Scientist: The target is a bacterial helix-turn-helix transcriptional regulator: MHHEFDILENFGRRVRELRKEQGYSQETFAAQCGLDRTYVGGIERGERNVSLRNIELIAKTLRITISELMEGIEWGARYD

The starting antibody Fv, numbered sequentially along each chain, is: VH: QVQLVQSGAEVKKPGSSVKVSCKASGYTFILYQMHWVRQAPGQGLEWMGWILPENGITQYNEKFKGRVTITADKSTSTAYMELSSLRSEDTAVYYCARTNVHETYWGQGTTVTVSS VL: DIQMTQSPSSLSASVGDRVTITCKASQNINYFVAWYQQKPGKAPKSLISSASNLVSGVPSRFSGSGSGTDFTLTISSLQPEDFATYFCQQDYRPPWTFGQGTKVEIK

Predicted starting complex, target first:
């Protein structure tokens, strides 16, 4: 049994992983990005289709490239 | 308005310690990294480390390994940098700086002179 | 450690001149470069972040460009208040490091 791939969920998980590695809470991370904490929470839960400009802000805050941020967010196993 | 106000100038002897304060106002202190950067006379800038006041996590420049301690007091919105075992080459202006992805705000600087 | 090498170390210029300052990183730092202006006895002031992003309130005569290892700060028409020392800084990987500075003097 498996559930569907969702790029928003994969991206959200990637952001959460990287944020935690750097010791940020959602609130401190949002402040560092200049974003709202509720918006960051929604991103991490896969509820937001994040704009390219906000993806860039996230990458800059994490001190990584957009390419590095996107690492491993490719589609997962899909069983239709 | 973001403001960072640092403690006054210090004159110290080699082997002693100095603790510089940086009082923050105009923003939510615990949410932003506070960095410390120094500048020796006629020289460039040198990053010393940072603290995230919310949880006390720090990162230090290995050059200062074991000599620098950065702390924060949430109740007074004040960050501190303590440098121990002072040497003459530690003579510099010490700056606190609050940064995010958009910009950096700097304190006015604290001159520390180490002389025998 | 990532080293940042600025050139020139100093230059003389007149009001109205176009001034170009370069900064070279010892390894690929993508666009993680900031530029600062510093006047004697004052704290640094942010000019440019992420290689080319003009900080709010900074005059449009300032611009930044470059990526990878080679970066440029340009002042399109030098003004009297622009005579200062300029620093680049990488903020890609700790320790964050600064260039040695470029002093821009009146001719």
């Amino acid at each position: 049994m498996h559930h569907e791939f969702d790029i928003l969920e994969n991206f959200g998980r990637r952001v959460r992983e990287l944020r935690k590695e750097q010791g940020y809470s959602q609130e401190t991370f949002a402040a560092q990005c200049g974003l709202d904490r509720t918006y960051v929470g929604g991103i991490e839960r896969g509820e937001r289709n994040v704009s390219l400009r906000n993806i860039e802000l996230i990458a800059k805050t994490l001190r990584i490239t957009i390419s590095e941020l996107m690492e491993g967010i490719e589609w997962g196993a899909r069983y239709d | 308005q973001v403001q960072l106000v640092q403690s006054g100038a210090e004159v110290k002897k080699p082997g002693s310690s100095v603790k510089v304060s940086c009082k923050a106002s105009g923003y939510t202190f615990i949410l932003y990294q506070m960095h410390w950067v120094r500048q020796a006379p006629g020289q460039g800038l040198e990053w010393m480390g940072w603290i995230l006041p919310e949880n006390g996590i720090t990162q230090y420049n290995e050059k200062f390994k074991g000599r620098v301690t950065i702390t924060a007091d949430k109740s007074t919105s004040t960050a501190y940098m303590e440098l121990s075992s002072l040497r003459s080459e530690d003579t510099a202006v010490y700056y606190c700086a609050r940064t995010n992805v958009h910009e950096t705000y700097w304190g006015q600087g604290t001159t520390v002179t180490v002389s025998s | 450690d990532i080293q940042m090498t600025q050139s020139p170390s100093s230059l003389s210029a007149s009001v109205g001149d176009r001034v170009t300052i370069t900064c070279k990183a010892s390894q690929n730092i993508n666009y993680f470069v900031a530029w600062y202006q510093q006047k004697p006895g004052k704290a640094p002031k942010s000019l440019i972040s992420s290689a080319s992003n003009l900080v709010s309130g900074v005059p449009s005569r300032f611009s930044g460009s470059g990526s990878g290892t080679d970066f440029t700060l340009t002042i399109s028409s030098l003004q009297p208040e622009d005579f200062a020392t300029y620093f680049c800084q990488q903020d890609y990987r700790p320790p964050w490091t600064f260039g040695q500075g470029t002093k821009v003097e009146i001719k």

Colleague: All structures and binding effects here are predicted, not measured.

Scientist: Heavy-chain H102 hydrogen-bonds to the target's C33 backbone, and light-chain N30 rests on target T65. Does binding rise after heavy-chain H102→F/light-chain N30→H?

Colleague: Yes, predicted binding rises, making this the current lead. F102 trades the hydrogen bond for packing against target G34 and L57, while H30 stays on T65. A nonpolar ring probably suits that leucine, though either mutation could be responsible.

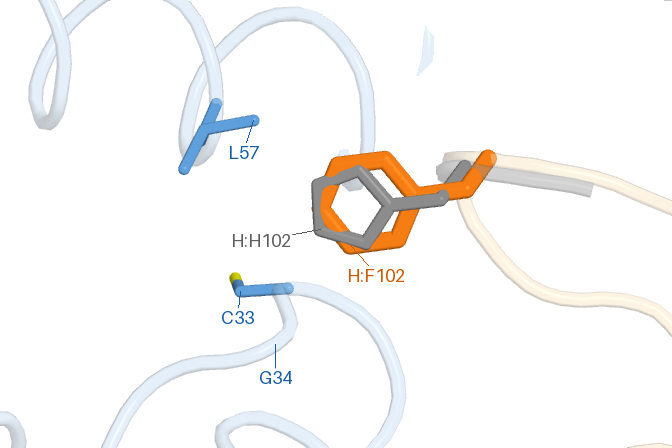
Heavy-chain H102→F near target C33, G34 and L57, with the old side chain gray, the new orange and target residues blue. These views use one predicted model apiece and draw its polar contacts as dashes; the text goes by what most predictions agree on, which may be fewer bonds.

Scientist: Heavy-chain L31 lies against target E27, T28 and A31, heavy-chain Q33 hydrogen-bonds to target Y24, and light-chain Y31 touches target K60. Does heavy-chain L31→K/Q33→G with light-chain Y31→S improve or worsen binding?

Colleague: It worsens predicted binding. K31 forms a salt bridge with target E27, but the Y24 bond and the tyrosine's K60 contact disappear, probably outweighing it.

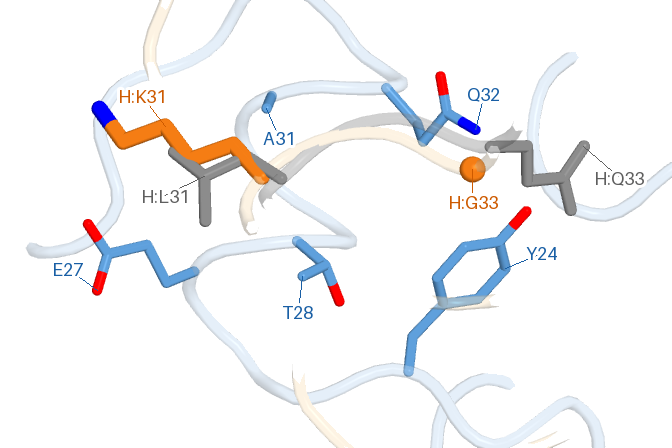
Heavy-chain L31→K/Q33→G near target Y24, E27, T28, A31 and Q32.

Scientist: Light-chain D91 has a salt bridge and backbone hydrogen bond with target R63. Any penalty from light-chain Y31→R/D91→N with heavy-chain L31→N, which also alters both position 31 contacts?

Colleague: Yes, a large predicted penalty, with no reliable binding pose. Removing an acid and adding a base near target K60 and R63 may be unfavorable, but no mutation is isolated.

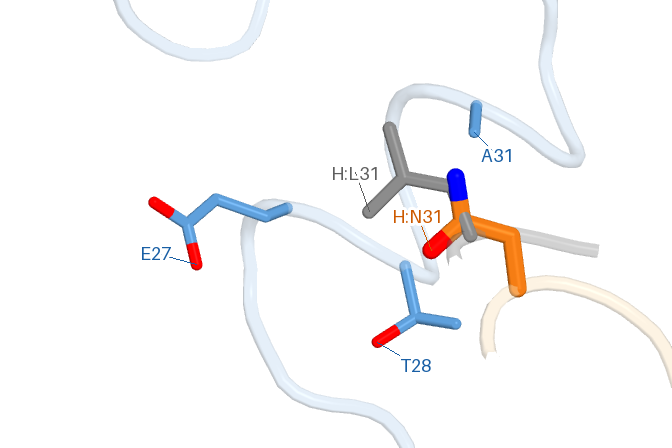
Heavy-chain L31→N near target E27, T28 and A31.

Scientist: Heavy-chain Y32 touches target A31, and light-chain R93 hydrogen-bonds to the target's R63 backbone. Up, down or flat for heavy-chain Y32→K/light-chain R93→E?

Colleague: Far down in the prediction, and the pose is uncertain. Losing the ring's packing or the arginine's hydrogen bond could explain it.

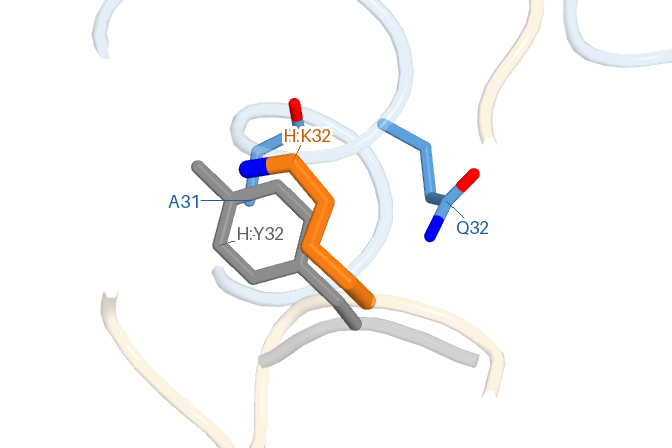
Heavy-chain Y32→K, overlaid on the earlier pose, near target A31 and Q32.

Scientist: Heavy-chain V101 bonds backbone to backbone with target Q32 and contacts C33 and K60. Light-chain F32 sits against target K60, R63 and I64. Does binding rise with heavy-chain L31→Y/V101→N and light-chain F32→W?

Colleague: No, it is predicted to fall sharply, with no dependable placement. Asparagine may suit the valine's nonpolar contacts poorly, or the larger rings may crowd the interface.

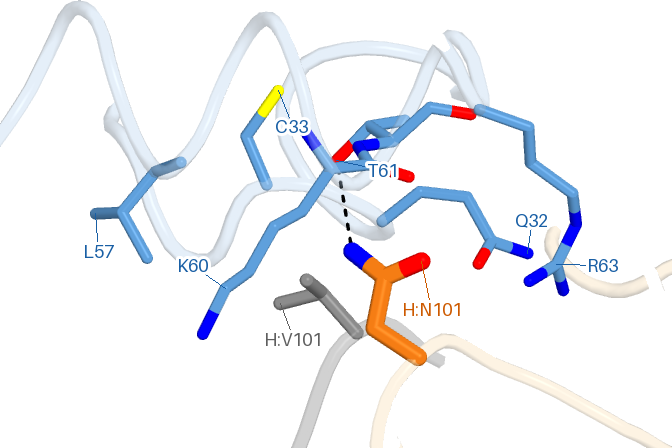
Heavy-chain V101→N near target Q32, C33, L57 and K60.

Scientist: Light-chain S50 touches target K60, and heavy-chain Y32 still meets target A31. Is binding better or worse with heavy-chain Y32→N/light-chain S50→L?

Colleague: Worse, as modelled. L50 keeps the K60 contact, and N32 hydrogen-bonds to target Q32, but heavy-chain T99 and N100 lose hold of that glutamine. The new bond may merely displace existing contacts.

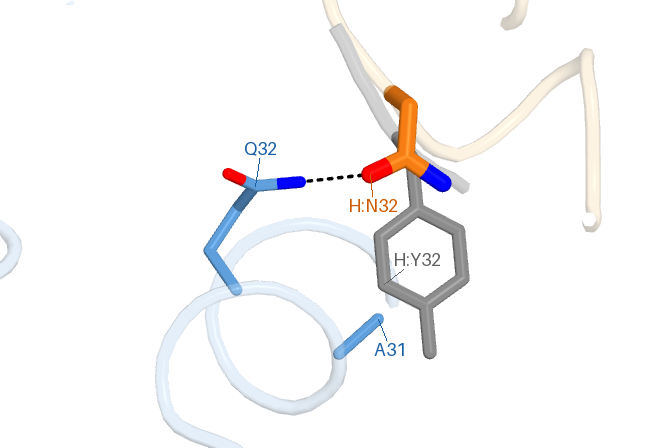
Heavy-chain Y32→N near target A31 and Q32.

Scientist: Heavy-chain Q33 bonds to target Y24, while heavy-chain I57 and N100 contact target G23 and Q32, respectively. Any cost to heavy-chain Q33→R/I57→L/N100→D?

Colleague: None; it's a predicted gain, and this mutant becomes the current lead. R33 keeps the Y24 bond, packs against that ring and hydrogen-bonds to the target's Q22 backbone, despite lying near the like-charged target R63. L57 stays on target G23, and D100 only grazes Q32. Arginine's reach is a plausible reason, though the mutations share the credit.

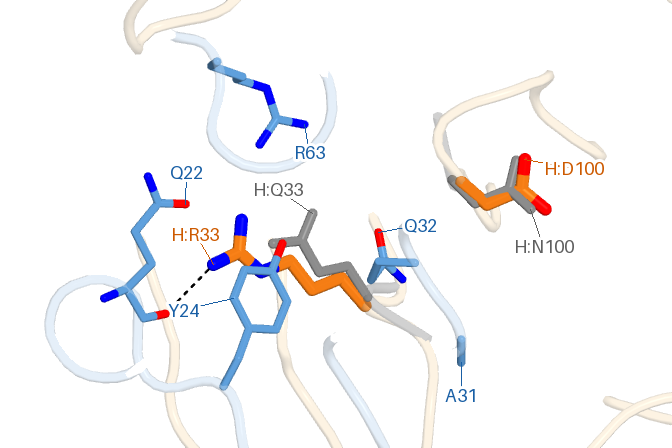
Heavy-chain Q33→R/N100→D near target Q22, Y24, Q32 and R63.

Scientist: Heavy-chain L57 now covers target G23, and light-chain S50 remains at target K60. Up, down or flat for heavy-chain L57→Y/light-chain S50→T?

Colleague: Predicted binding goes down. Both contacts persist, and T50 even adds a hydrogen bond to K60, so the contacts don't explain the drop.

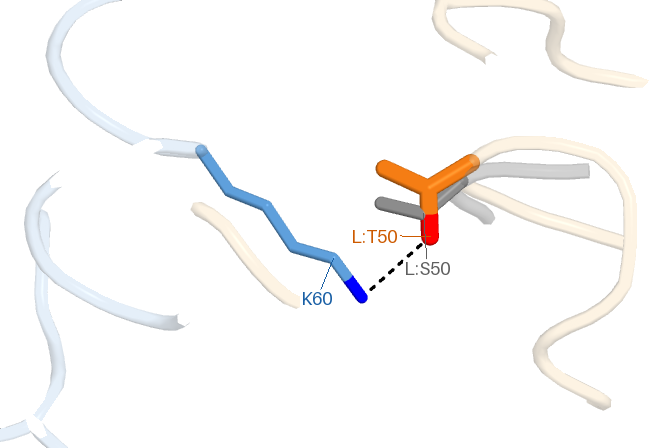
Light-chain S50→T near target K60.

Scientist: In the current lead, light-chain D91 only brushes target R63. Does light-chain D91→L raise binding?

Colleague: No, computed binding falls steeply. Leucine likewise hardly meets R63, and light-chain Y92 gains a hydrogen bond to target E68. The aspartate may matter through its charge near R63 or by shaping its own loop.

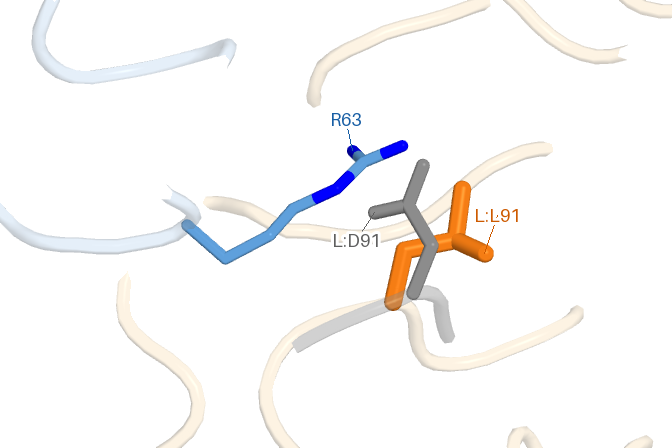
Light-chain D91→L near target R63.

Scientist: Heavy-chain L31 still spans target E27, T28 and A31. Does heavy-chain L31→F alone help or hurt?

Colleague: It hurts predicted binding. F31 keeps those contacts and gains a backbone hydrogen bond to target Q32, but heavy-chain T99 loses its own, and heavy-chain R33 stops packing on target Y24. The ring seems to shift its neighbors.

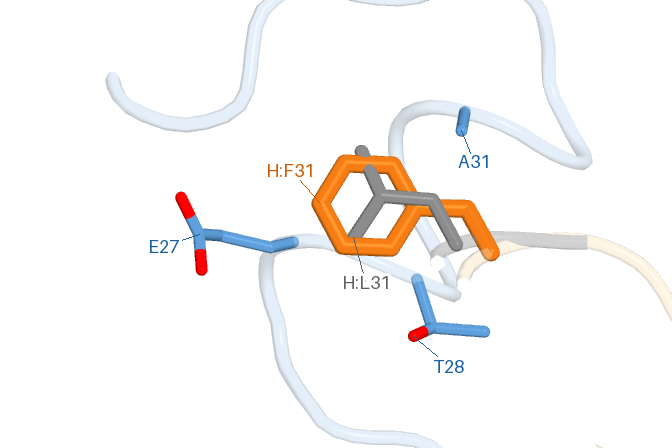
Heavy-chain L31→F near target E27, T28 and A31.

Scientist: Heavy-chain L52 touches target T28, and light-chain R93 bonds to the target's R63 backbone. Any penalty from heavy-chain L52→V/light-chain R93→L?

Colleague: Yes, a severe one is predicted. Neither replacement keeps steady contact, and heavy-chain N55 loses its bond to the target's G23 backbone. Leucine cannot supply arginine's side-chain hydrogen bond, which may contribute.

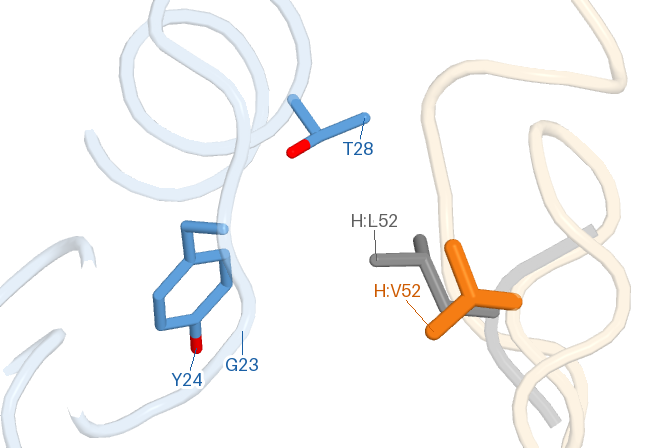
Heavy-chain L52→V near target G23, Y24 and T28.

Scientist: Heavy-chain T99 bonds through its backbone to target Q32. Changing it alongside that leucine at target T28, is heavy-chain L52→F/T99→V up, down or flat?

Colleague: Well down, by a large predicted margin. V99 keeps the bond and F52 spreads across target G23, Y24 and T28, but heavy-chain R33 loses its Y24 packing and light-chain F32 leaves target K60. The ring may compete with the arginine for space.

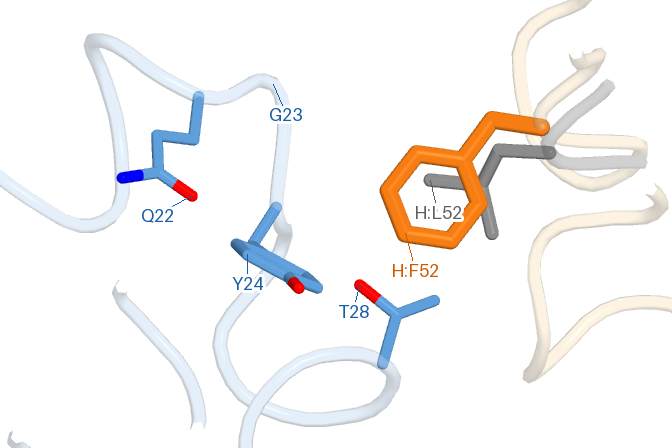
Heavy-chain L52→F near target Q22, G23, Y24 and T28.

Scientist: Light-chain W96 lies against target R63, and heavy-chain Y32 against target A31. Does binding increase with heavy-chain Y32→E/light-chain W96→Y?

Colleague: No, the modelled binding falls. E32 keeps A31 and hydrogen-bonds to target Q32, but Y96 loses R63, and heavy-chain R33 loses its bond to target Q22. The smaller ring may not reach far enough.

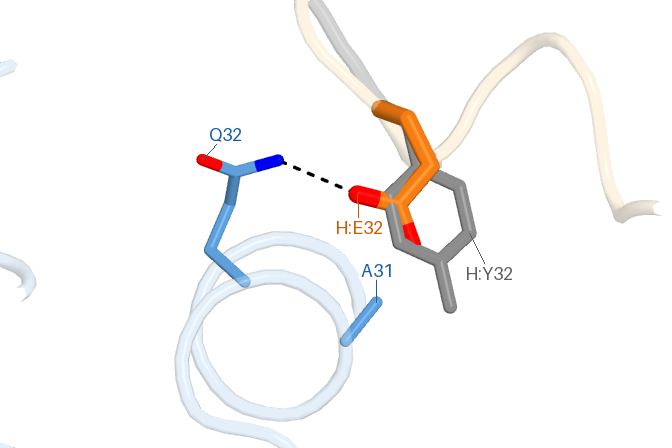
Heavy-chain Y32→E near target A31 and Q32.

Scientist: Returning to heavy-chain L52 on target T28, does L52→S improve or worsen binding?

Colleague: It improves predicted binding and becomes the current lead. Serine makes no steady target contact, heavy-chain L31 leaves target T28, and heavy-chain N55 loses its bond to target G23. Contacts don't explain the gain; perhaps a small polar residue relieves crowding.

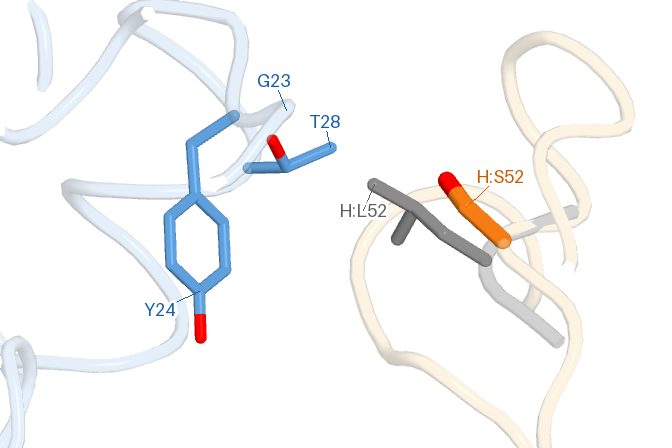
Heavy-chain L52→S near target G23, Y24 and T28.

Scientist: Heavy-chain R33 engages target Q22 and Y24, and light-chain Y31 contacts target K60. Any penalty from heavy-chain R33→V/light-chain Y31→A?

Colleague: Yes, a large one is expected. V33 only skims target Q32, the alanine loses K60, and several other contacts loosen. Both side chains are probably too short.

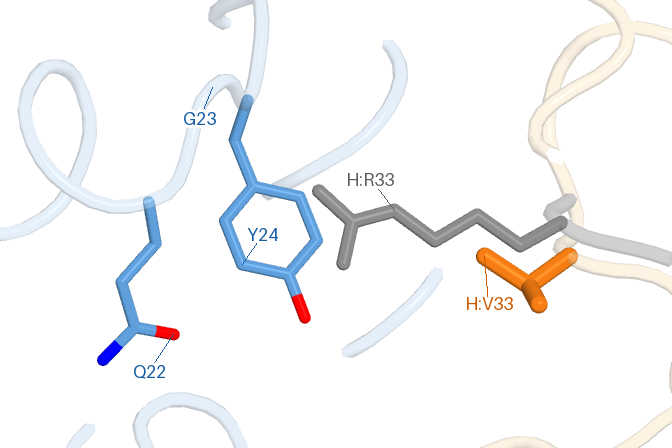
Heavy-chain R33→V near target Q22, G23 and Y24.

Scientist: Heavy-chain L31 now meets target E27 and A31, heavy-chain L57 target G23, and light-chain Y31 target K60. Up, down or flat for heavy-chain L31→Y/L57→A with light-chain Y31→N?

Colleague: Sharply down, as computed. The new tyrosine keeps the leucine's contacts, but both shortened residues lose theirs, and heavy-chain V101 leaves target L57. Lost packing is a likely cause.

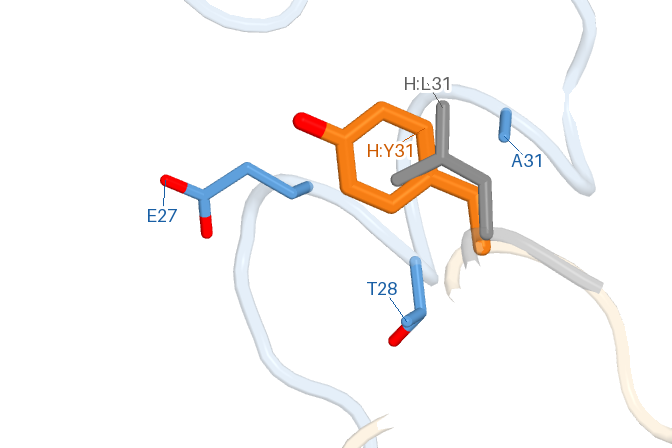
Heavy-chain L31→Y near target E27, T28 and A31.

Scientist: With heavy-chain Y32 still against target A31, does heavy-chain Y32→R alone raise binding?

Colleague: No, predicted binding falls, although arginine keeps that contact and heavy-chain L31 regains target T28. A flat ring may fit here better than a flexible or strongly polar side chain.

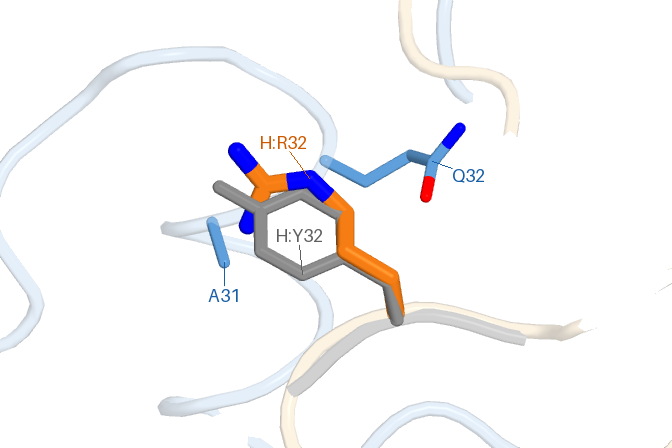
Heavy-chain Y32→R near target A31 and Q32.

Scientist: Which design comes out best overall?

Colleague: The one carrying heavy-chain Q33→R/L52→S/I57→L/N100→D/H102→F and light-chain N30→H. It has a confidently modelled interface and far better predicted binding than the start.

Its sequence is: VH: QVQLVQSGAEVKKPGSSVKVSCKASGYTFILYRMHWVRQAPGQGLEWMGWISPENGLTQYNEKFKGRVTITADKSTSTAYMELSSLRSEDTAVYYCARTDVFETYWGQGTTVTVSS VL: DIQMTQSPSSLSASVGDRVTITCKASQNIHYFVAWYQQKPGKAPKSLISSASNLVSGVPSRFSGSGSGTDFTLTISSLQPEDFATYFCQQDYRPPWTFGQGTKVEIK

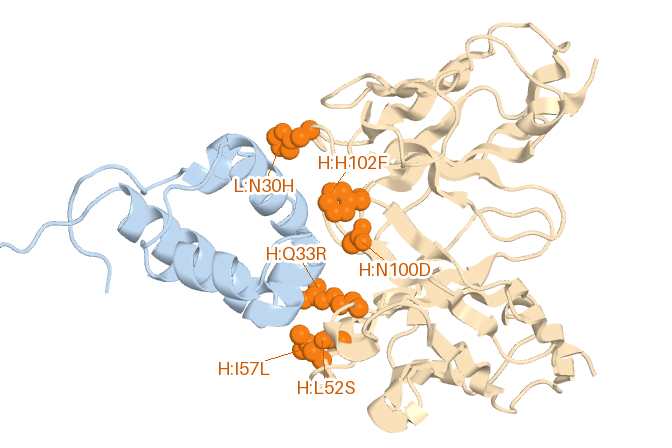
The final complex, with the target pale blue, the binder pale orange and side chains that differ from the start as orange spheres.

Scientist: What does this target want from a binder?

Colleague: Around target Q22 to Y24, the predictions favor a long hydrogen-bond donor at heavy-chain 33, leucine at 57 and a small serine at 52. Along target E27 to G34, they favor heavy-chain L31 and Y32, backbone bonds from heavy-chain T99 and V101 to target Q32, and nonpolar heavy-chain V101 and F102 against target L57. Around target K60 and R63, they favor the light-chain aromatics Y31, F32 and W96, the acidic D91 and the hydrogen-bonding R93.

They disfavor extra bulk at heavy-chain 31, replacing heavy-chain Y32 or light-chain D91, and shortening the side chains that reach target Y24 or K60. Only the preferences at heavy-chain 31, 32 and 52 and light-chain 91 rest on single mutations, so the others are more tentative.